User: The target is the PTS glucose transporter subunit IIB from an unclassified Mycoplasma, and the binder is an antibody Fv.

Target: MTKQMTKIIFLTIITLGFIWIKWNKEKKAKNTIYQSNKLPFKVEQLVSALGTKENIDNFEVKISRLVVTVKSNNKVDTEALKELKGVSGILLSSSKVSITLGEYANETLRQLEQQVK

Starting Fv: VH: DVQLQESGPSLVKPSQTLSLTCSVTGDSVSDYRWSWIRKFPGNRLEYMGFVRPDGSAGYNPSLKSRISITRDTSKNQYYLDLNSVTTEDTATYYCANNNMGYWGQGTLVTVSA VL: DIVLTQSPATLSVTPGNSVSLSCRASQSVEYFLHWYQQKSHESPRLLIKYASMLYSGIPSRFSGSGSGTDFTLSINSVETEDFGMYFCQQSDSSPRTFGGGTKLEIK

Here is the predicted structure of the unmutated complex.
């Protein structure tokens, strides 16, 4: 992880901003489906599956994955995570849970910040 | 620490409903999935089902028409009801937390006329 | 349902020696495979979660390995308190299922 990554991210944001403007025009013209800012699951279900908010130390999104740092992986319910609509993969380590959410990753982060913070 | 304890009758007649209670201390039945498991004579274990934090349940398909798992959050208890029992339902019944790291002591239920 | 086949059914060992117990799944369960010990008149005791993660309070002579369909529980330098039944259990697909068990007994 280097400061060169910051420069790449900045240039990517500018490029994606231009692409985003073009996508919005195409969506309106074709009546395409916006990325929903609603989840196909209740965020409370996710928080419960992670062992309640007391088990959550930190969370971040890496592209299509929500990466959650937990106090105890013993309290994580991977079956409940897999039952959430929109979850396509789970990786559990001793301290982290990586949940593949695809198009729902950013909205999940936003709702988690409201629920846990 | 989490503690679980099963309670209920040890003898049930065929065609009746087997009803058990799991009392939980040290954790909340509203926070996680909570499970029922049984062990038959001969050391065969069967996962029966669970109750979710929202109160809904999931069941082993082999039991779906006969089983009900519910909870009472005010008593911090969850329950097993198994309808229309036969002698083949004779087993030791356990409650357990979600990752099954904490189990009750188990209660033997005999189904006999 | 996912069938878990444990072998051998019975394993005799002299204390101090090491053993390996096998669990094979009828289809991949990825790493969602767990190991339990059960002694007579006791509740099952969780030993290993997710194929290889040692559960809190379990002695380090226990270890787990494998993924997909083939899993192994290893006990280094078996102690007298280790004798009993060992079960594997999968949580990849509903319903959760258990293996038929391996009895570990003194030789």
């Amino acid at each position: 992880m280097t400061k060169q990554m910051t420069k790449i991210i900045f240039l990517t944001i500018i490029t994606l901003g231009f692409i985003w403007i073009k996508w919005n025009k195409e969506k309106k013209a074709k009546n395409t489906i916006y990325q929903s800012n609603k989840l196909p699951f209740k965020v409370e279900q996710l928080v419960s599956a992670l062992g309640t908010k007391e088990n959550i130390d930190n969370f971040e999104v890496k592209i299509s994955r929500l990466v959650v740092t937990v106090k105890s992986n013993n309290k994580v319910d991977t079956e409940a995570l897999k039952e959430l609509k929109g979850v396509s993969g789970i990786l559990l380590s001793s301290s982290k849970v990586s949940i593949t959410l695809g198009e729902y990753a950013n909205e999940t982060l936003r709702q988690l910040e409201q629920q846990v913070k | 620490d989490v503690q679980l304890q099963e309670s209920g009758p040890s003898l049930v007649k065929p065609s009746q409903t087997l009803s058990l209670t799991c009392s939980v201390t040290g954790d909340s039945v509203s926070d996680y999935r909570w499970s029922w498991i049984r062990k038959f004579p001969g050391n065969r274990l069967e996962y029966m089902g669970f109750v979710r934090p929202d109160g809904s349940a999931g069941y082993n398909p082999s039991l779906k028409s006969r089983i009900s798992i519910t909870r009472d959050t005010s008593k911090n208890q969850y329950y097993l009801d198994l309808n229309s029992v036969t002698t083949e339902d004779t087993a030791t019944y356990y409650c357990a937390n979600n990752n099954m790291g904490y189990w009750g002591q188990g209660t033997l239920v005999t189904v006999s006329a | 349902d996912i069938v878990l086949t444990q072998s051998p059914a019975t394993l005799s060992v002299t204390p101090g020696n090491s053993v390996s117990l096998s669990c094979r799944a009828s289809q991949s369960v990825e790493y969602f495979l767990h190991w339990y010990q059960q002694k007579s008149h006791e509740s099952p005791r969780l030993l290993i979660k997710y194929a290889s993660m040692l559960y809190s309070g379990i002695p380090s002579r226990f270890s787990g390995s494998g993924s997909g369909t083939d899993f192994t529980l290893s006990i280094n330098s078996v102690e007298t308190e280790d004798f009993g039944m060992y079960f594997c259990q999968q949580s990849d697909s509903s319903p959760r299922t258990f293996g038929g068990g391996t009895k570990l007994e003194i030789k």

What does the site look like?

Model: It centres on target residues N73 to E83, a mostly helical stretch with acidic D77, E79 and E83 and basic K75 and K82. The target's S48, G51, T52 and the strand and loop from I90 to S94 complete it. Numbering is sequential along each chain, including VH and VL. All structures and binding changes here are computed predictions rather than measurements.

User: Is VH N98L enhancing, neutral or detrimental for affinity?

Model: Strongly enhancing, by prediction, and this mutant becomes the baseline. The asparagine hydrogen-bonds to target D77, whereas leucine finds no stable partner. Elsewhere, VH Y32 gains packing against target K75 and VH M100 against target N74 and K75, while VH N99 loses a hydrogen bond and VL packs less against target E79. The benefit may come from the interface resettling.

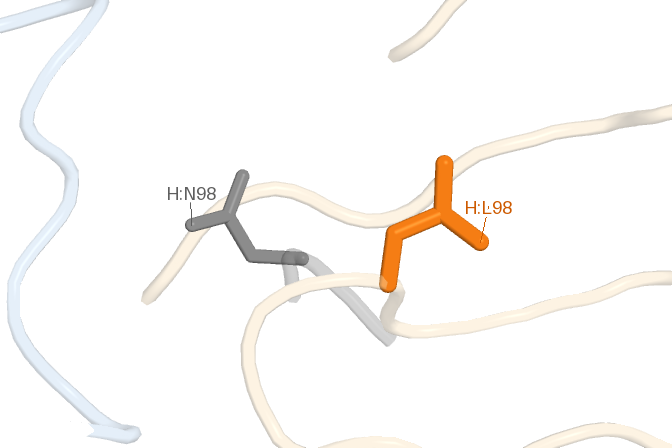
VH N98L, with the old binder overlaid on the new pose, the old side chain gray and the new orange; no target residue, otherwise blue, is near enough to draw. Dashes in these pictures mark polar contacts in a single prediction; some don't hold up in repeat predictions, and the text doesn't count them.

User: Does VL F32N hold onto the target as well as the baseline?

Model: No, it is predicted to hold on less well. Phenylalanine rests against target T78 and K82, which the smaller, polar asparagine only grazes. VL Y31 also loses its hydrogen bond to the target's L92 backbone, and VL Y50 its packing against T78.

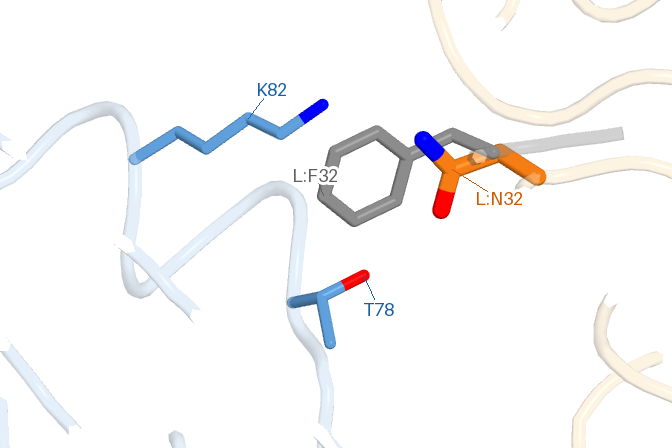
VL F32N with target T78 and K82.

User: Is VL F32I a better binder than the baseline?

Model: No, it is modelled as a much poorer one. Isoleucine merely brushes target T78 and misses K82, although VH N99 gains a hydrogen bond to the target's V76 backbone. Hydrophobicity alone seems insufficient; the ring's reach and flat shape probably matter.

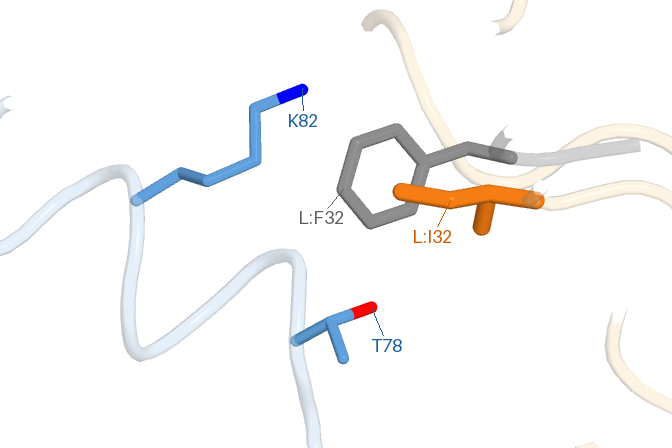
VL F32I with target T78 and K82.

User: How would you classify VH M100Q combined with VL F32D/R96H?

Model: Strongly detrimental to predicted affinity. In the baseline, the methionine lies against target N74 and K75, the phenylalanine against T78 and K82, and the arginine forms a salt bridge with E79. The mutant cannot be placed reliably on the target, and the blame cannot be divided among its mutations.

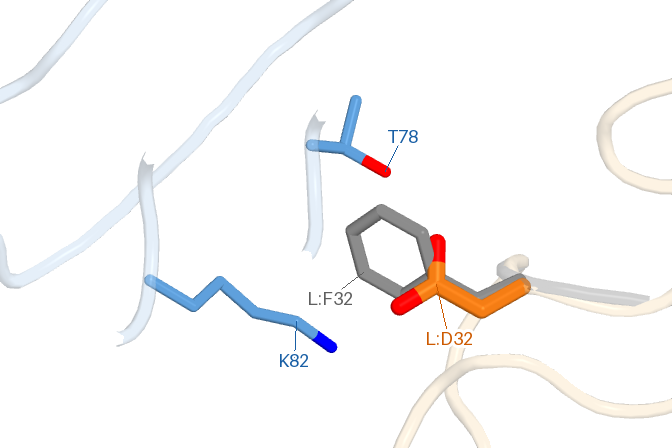
VL F32D overlaid on the earlier design's pose, with target T78 and K82.

User: Does VH R33A keep its grip?

Model: No, its expected grip is far weaker. In the baseline, this arginine forms salt bridges with target D77 and E79 and packs against E79. Alanine offers neither charge nor reach, which may be why no convincing bound arrangement emerges.

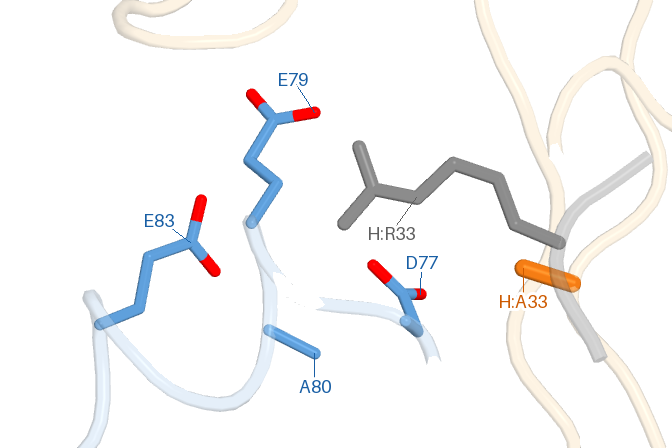
VH R33A with target D77, E79, A80 and E83.

User: Does VH D31K make a better binder?

Model: Yes, it is the better predicted binder and the new baseline. Lysine sits against target T52 just as aspartate does, and VL R96 regains packing against target E79. Swapping negative charge for positive may suit the site's acidic residues, though the lysine forms no salt bridge.

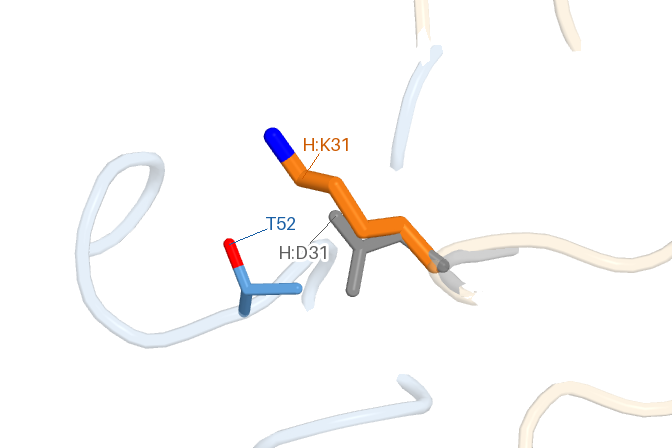
VH D31K with target T52.

User: Is VL D92N enhancing, neutral or detrimental?

Model: Neutral in the prediction, so the baseline keeps aspartate. The salt bridge to target K82 becomes a hydrogen bond, and the bond from the binder's backbone to K82 persists. A neutral polar partner appears sufficient for this lysine.

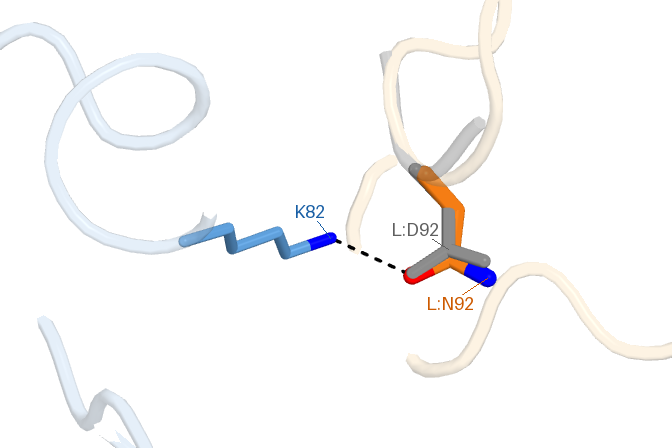
VL D92N with target K82.

User: Does VH N99D hold on as well as before?

Model: No, its computed hold is much weaker. Asparagine only skims target N74, V76 and D77, yet with aspartate the complex has no dependable geometry. Placing a negative charge near D77 plausibly causes repulsion.

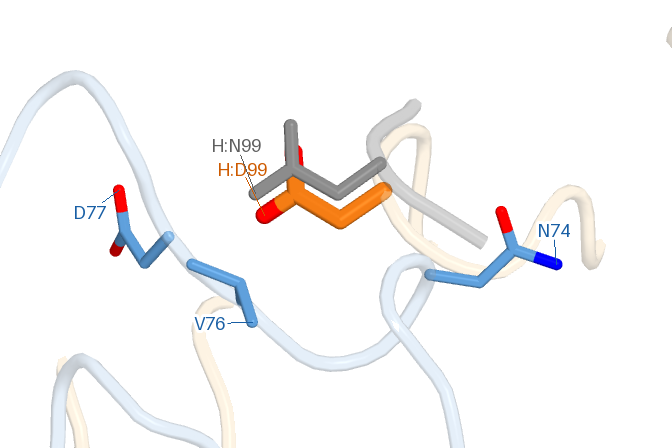
VH N99D with target N74, V76 and D77.

User: Is VH R52E a better binder than the baseline?

Model: No, it is predicted to be far poorer. Arginine forms a salt bridge with target E83, and glutamate would presumably set like charges against each other. That remains an inference, because the mutant's placement is uncertain.

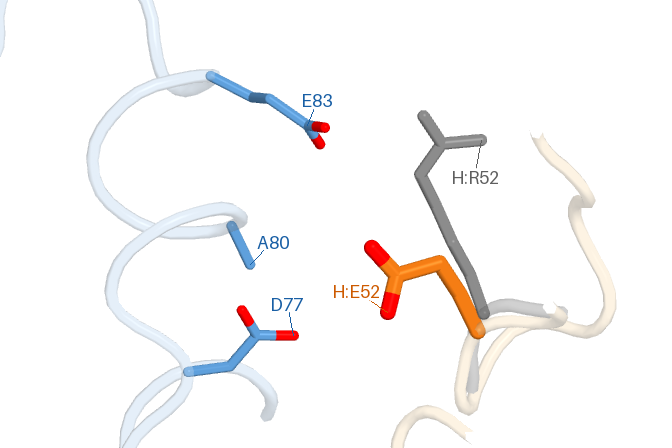
VH R52E overlaid on the earlier design's pose, with target D77, A80 and E83.

User: How would you classify VL R96H alone?

Model: Detrimental to modelled affinity. Histidine still packs against target E79, but a hydrogen bond replaces the salt bridge. Histidine is mostly uncharged at neutral pH, so lost charge is the likely cost, despite a new hydrogen bond from VH N99 to the target's V76 backbone.

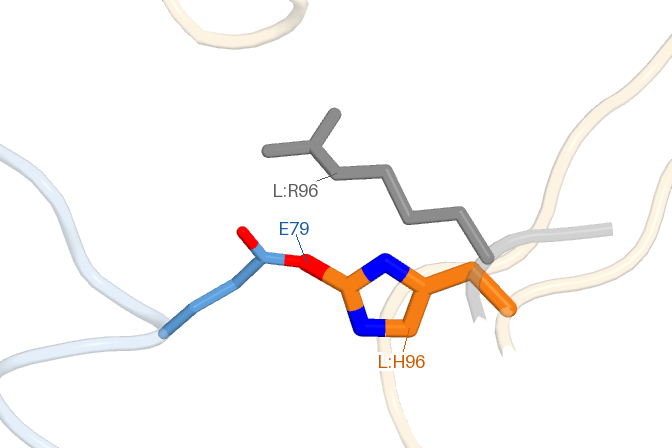
VL R96H with target E79.

User: Does VH G101D with VL Y31Q/D92N still hold the target as well?

Model: Yes, and it is predicted to hold even better, so all three mutations enter the baseline. VH D101 grazes target N74, where glycine has no lasting contact. At VL 31, tyrosine hydrogen-bonds to the backbone of target I90 and L92; glutamine keeps the L92 bond and adds packing there. VL N92 again trades the salt bridge with target K82 for a hydrogen bond.

VH L98 now nestles against target K75 and D77, and VH N99 hydrogen-bonds to target N74, while VH M100 loses its packing and VL K49 its bond to N74. Since D92N alone is neutral, the gain probably involves the other mutations, but neither is tested separately.

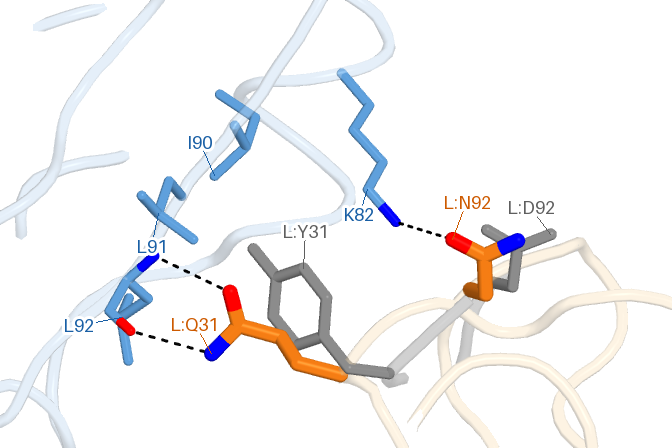
VL Y31Q/D92N with target K82, I90, L91 and L92.

User: Is VH R33K a better binder than this baseline?

Model: No, it is expected to be much poorer. Lysine keeps the salt bridges to target D77 and E79 but loses the packing against E79, and VL Q31 and M53 stop packing against target L92. Charge alone seems inadequate; arginine's broad, flat guanidinium group may help seat the interface.

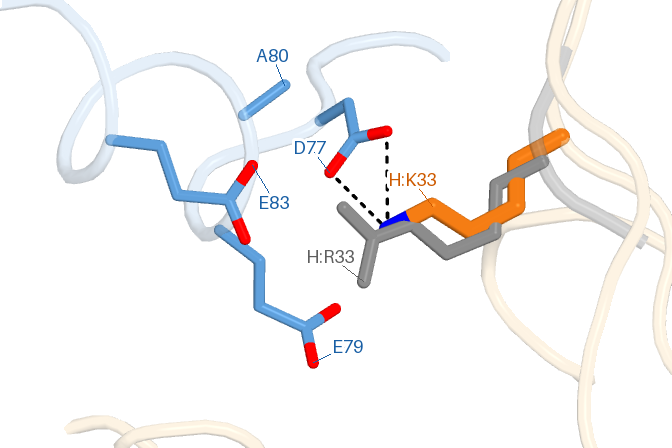
VH R33K with target D77, E79, A80 and E83.

User: Is VL S91R enhancing, neutral or detrimental?

Model: Enhancing, as computed, and it joins the baseline. Serine lightly touches target E79 and K82, and arginine only brushes E79. VL K49 gains hydrogen bonds to target N73 and N74, while the VL N92 backbone loses its bond to target K82. Extra positive charge near E79 may help, but the arginine's direct contacts do not explain the gain.

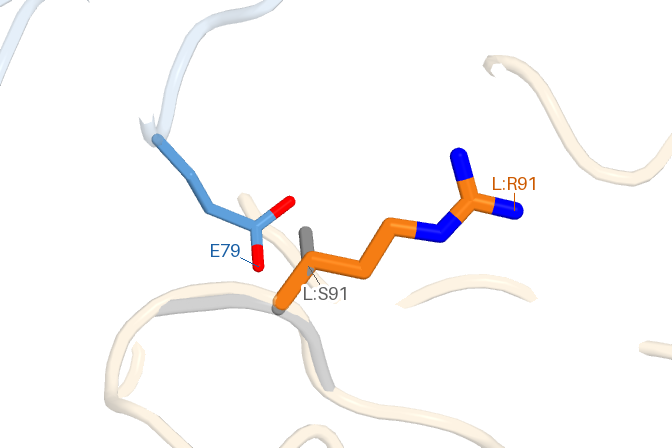
VL S91R with target E79.

User: Does VL Q31N/F32M/Y55F hold on equally well?

Model: No, its predicted hold is weaker. The shorter asparagine loses glutamine's hydrogen bond and packing with target L92. Methionine only skims target T78 and K82, where the ring presses against both and against I90. VL 55 stays in marginal contact with target N74 either way. The first two mutations look the likelier causes, though none is isolated.

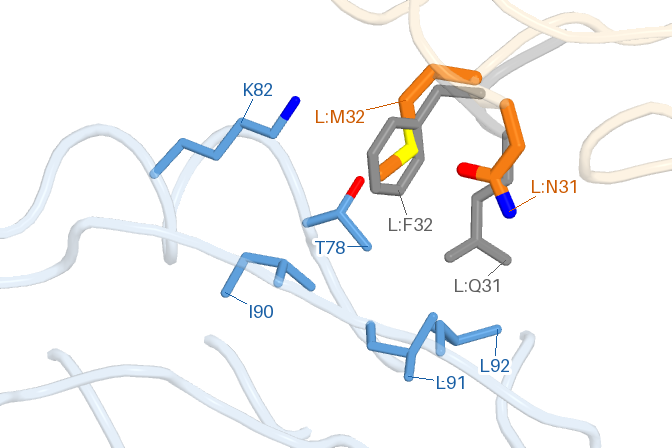
VL Q31N/F32M with target T78, K82, I90, L91 and L92.

User: Is VH R52Y/L98I with VL R96A a better binder?

Model: No, it is modelled as far poorer. Alanine loses the salt bridge and packing with target E79, and isoleucine keeps contact with target D77 but not K75. VH R52 hardly reaches target E83 in this baseline, and tyrosine does no better. Elsewhere, hydrogen bonds rearrange, and VH Y32 and R33 lose some packing. Removing VL R96 probably contributes, given R96H, but its share is unknown.

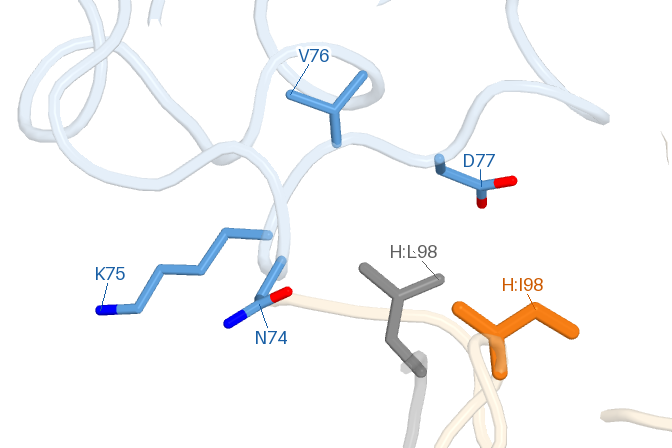
VH L98I with target N74, K75, V76 and D77.

User: How would you classify VH R33L?

Model: Strongly detrimental to predicted affinity, with no trustworthy bound structure. Leucine supplies bulk but cannot replace arginine's salt bridges to target D77 and E79. Together with alanine and lysine, it suggests that this position needs both arginine's charge and its shape.

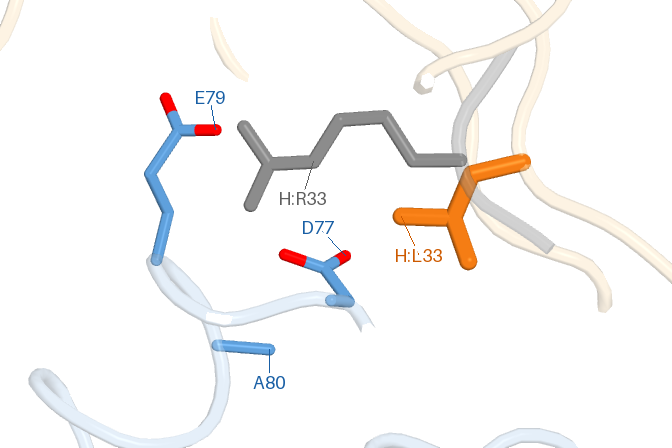
VH R33L overlaid on the earlier design's pose, with target D77, E79 and A80.

User: Which design is best overall?

Model: The one carrying VH D31K/N98L/G101D and VL Y31Q/S91R/D92N. It is predicted to bind far better than the starting Fv, with a confidently modelled interface.

Final Fv: VH: DVQLQESGPSLVKPSQTLSLTCSVTGDSVSKYRWSWIRKFPGNRLEYMGFVRPDGSAGYNPSLKSRISITRDTSKNQYYLDLNSVTTEDTATYYCANLNMDYWGQGTLVTVSA VL: DIVLTQSPATLSVTPGNSVSLSCRASQSVEQFLHWYQQKSHESPRLLIKYASMLYSGIPSRFSGSGSGTDFTLSINSVETEDFGMYFCQQRNSSPRTFGGGTKLEIK

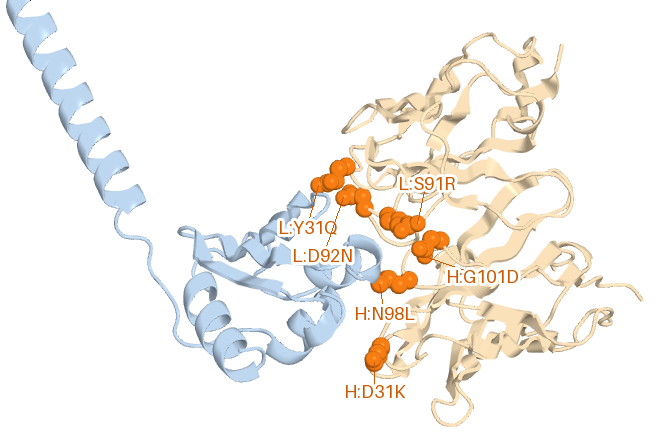
The whole final complex, with the target pale blue, the binder pale orange and side chains that differ from the start as orange spheres.

User: What does this target want from a binder?

Model: The predictions favor arginines facing its acidic centre: VH R33 against target D77 and E79, and VL R96 against E79. Added positive charge at VH 31 and VL 91 is also favored, even without salt bridges. Around that centre, they prefer the aromatic VL F32 against target T78, K82 and I90, and leucine over asparagine at VH 98, beside target K75 and D77.

At the edges, polar side chains supply hydrogen bonds: VL Q31 to the target's L92 backbone, VL N92 to target K82, and VH N99 and VL K49 to target N74. VH Y32, VL Y50 and VL M53 add packing.

The predictions argue against acidic residues at VH 52 or 99, smaller or nonaromatic residues at VL 32, losing the charge at VL 96, and replacing VH R33, even with lysine.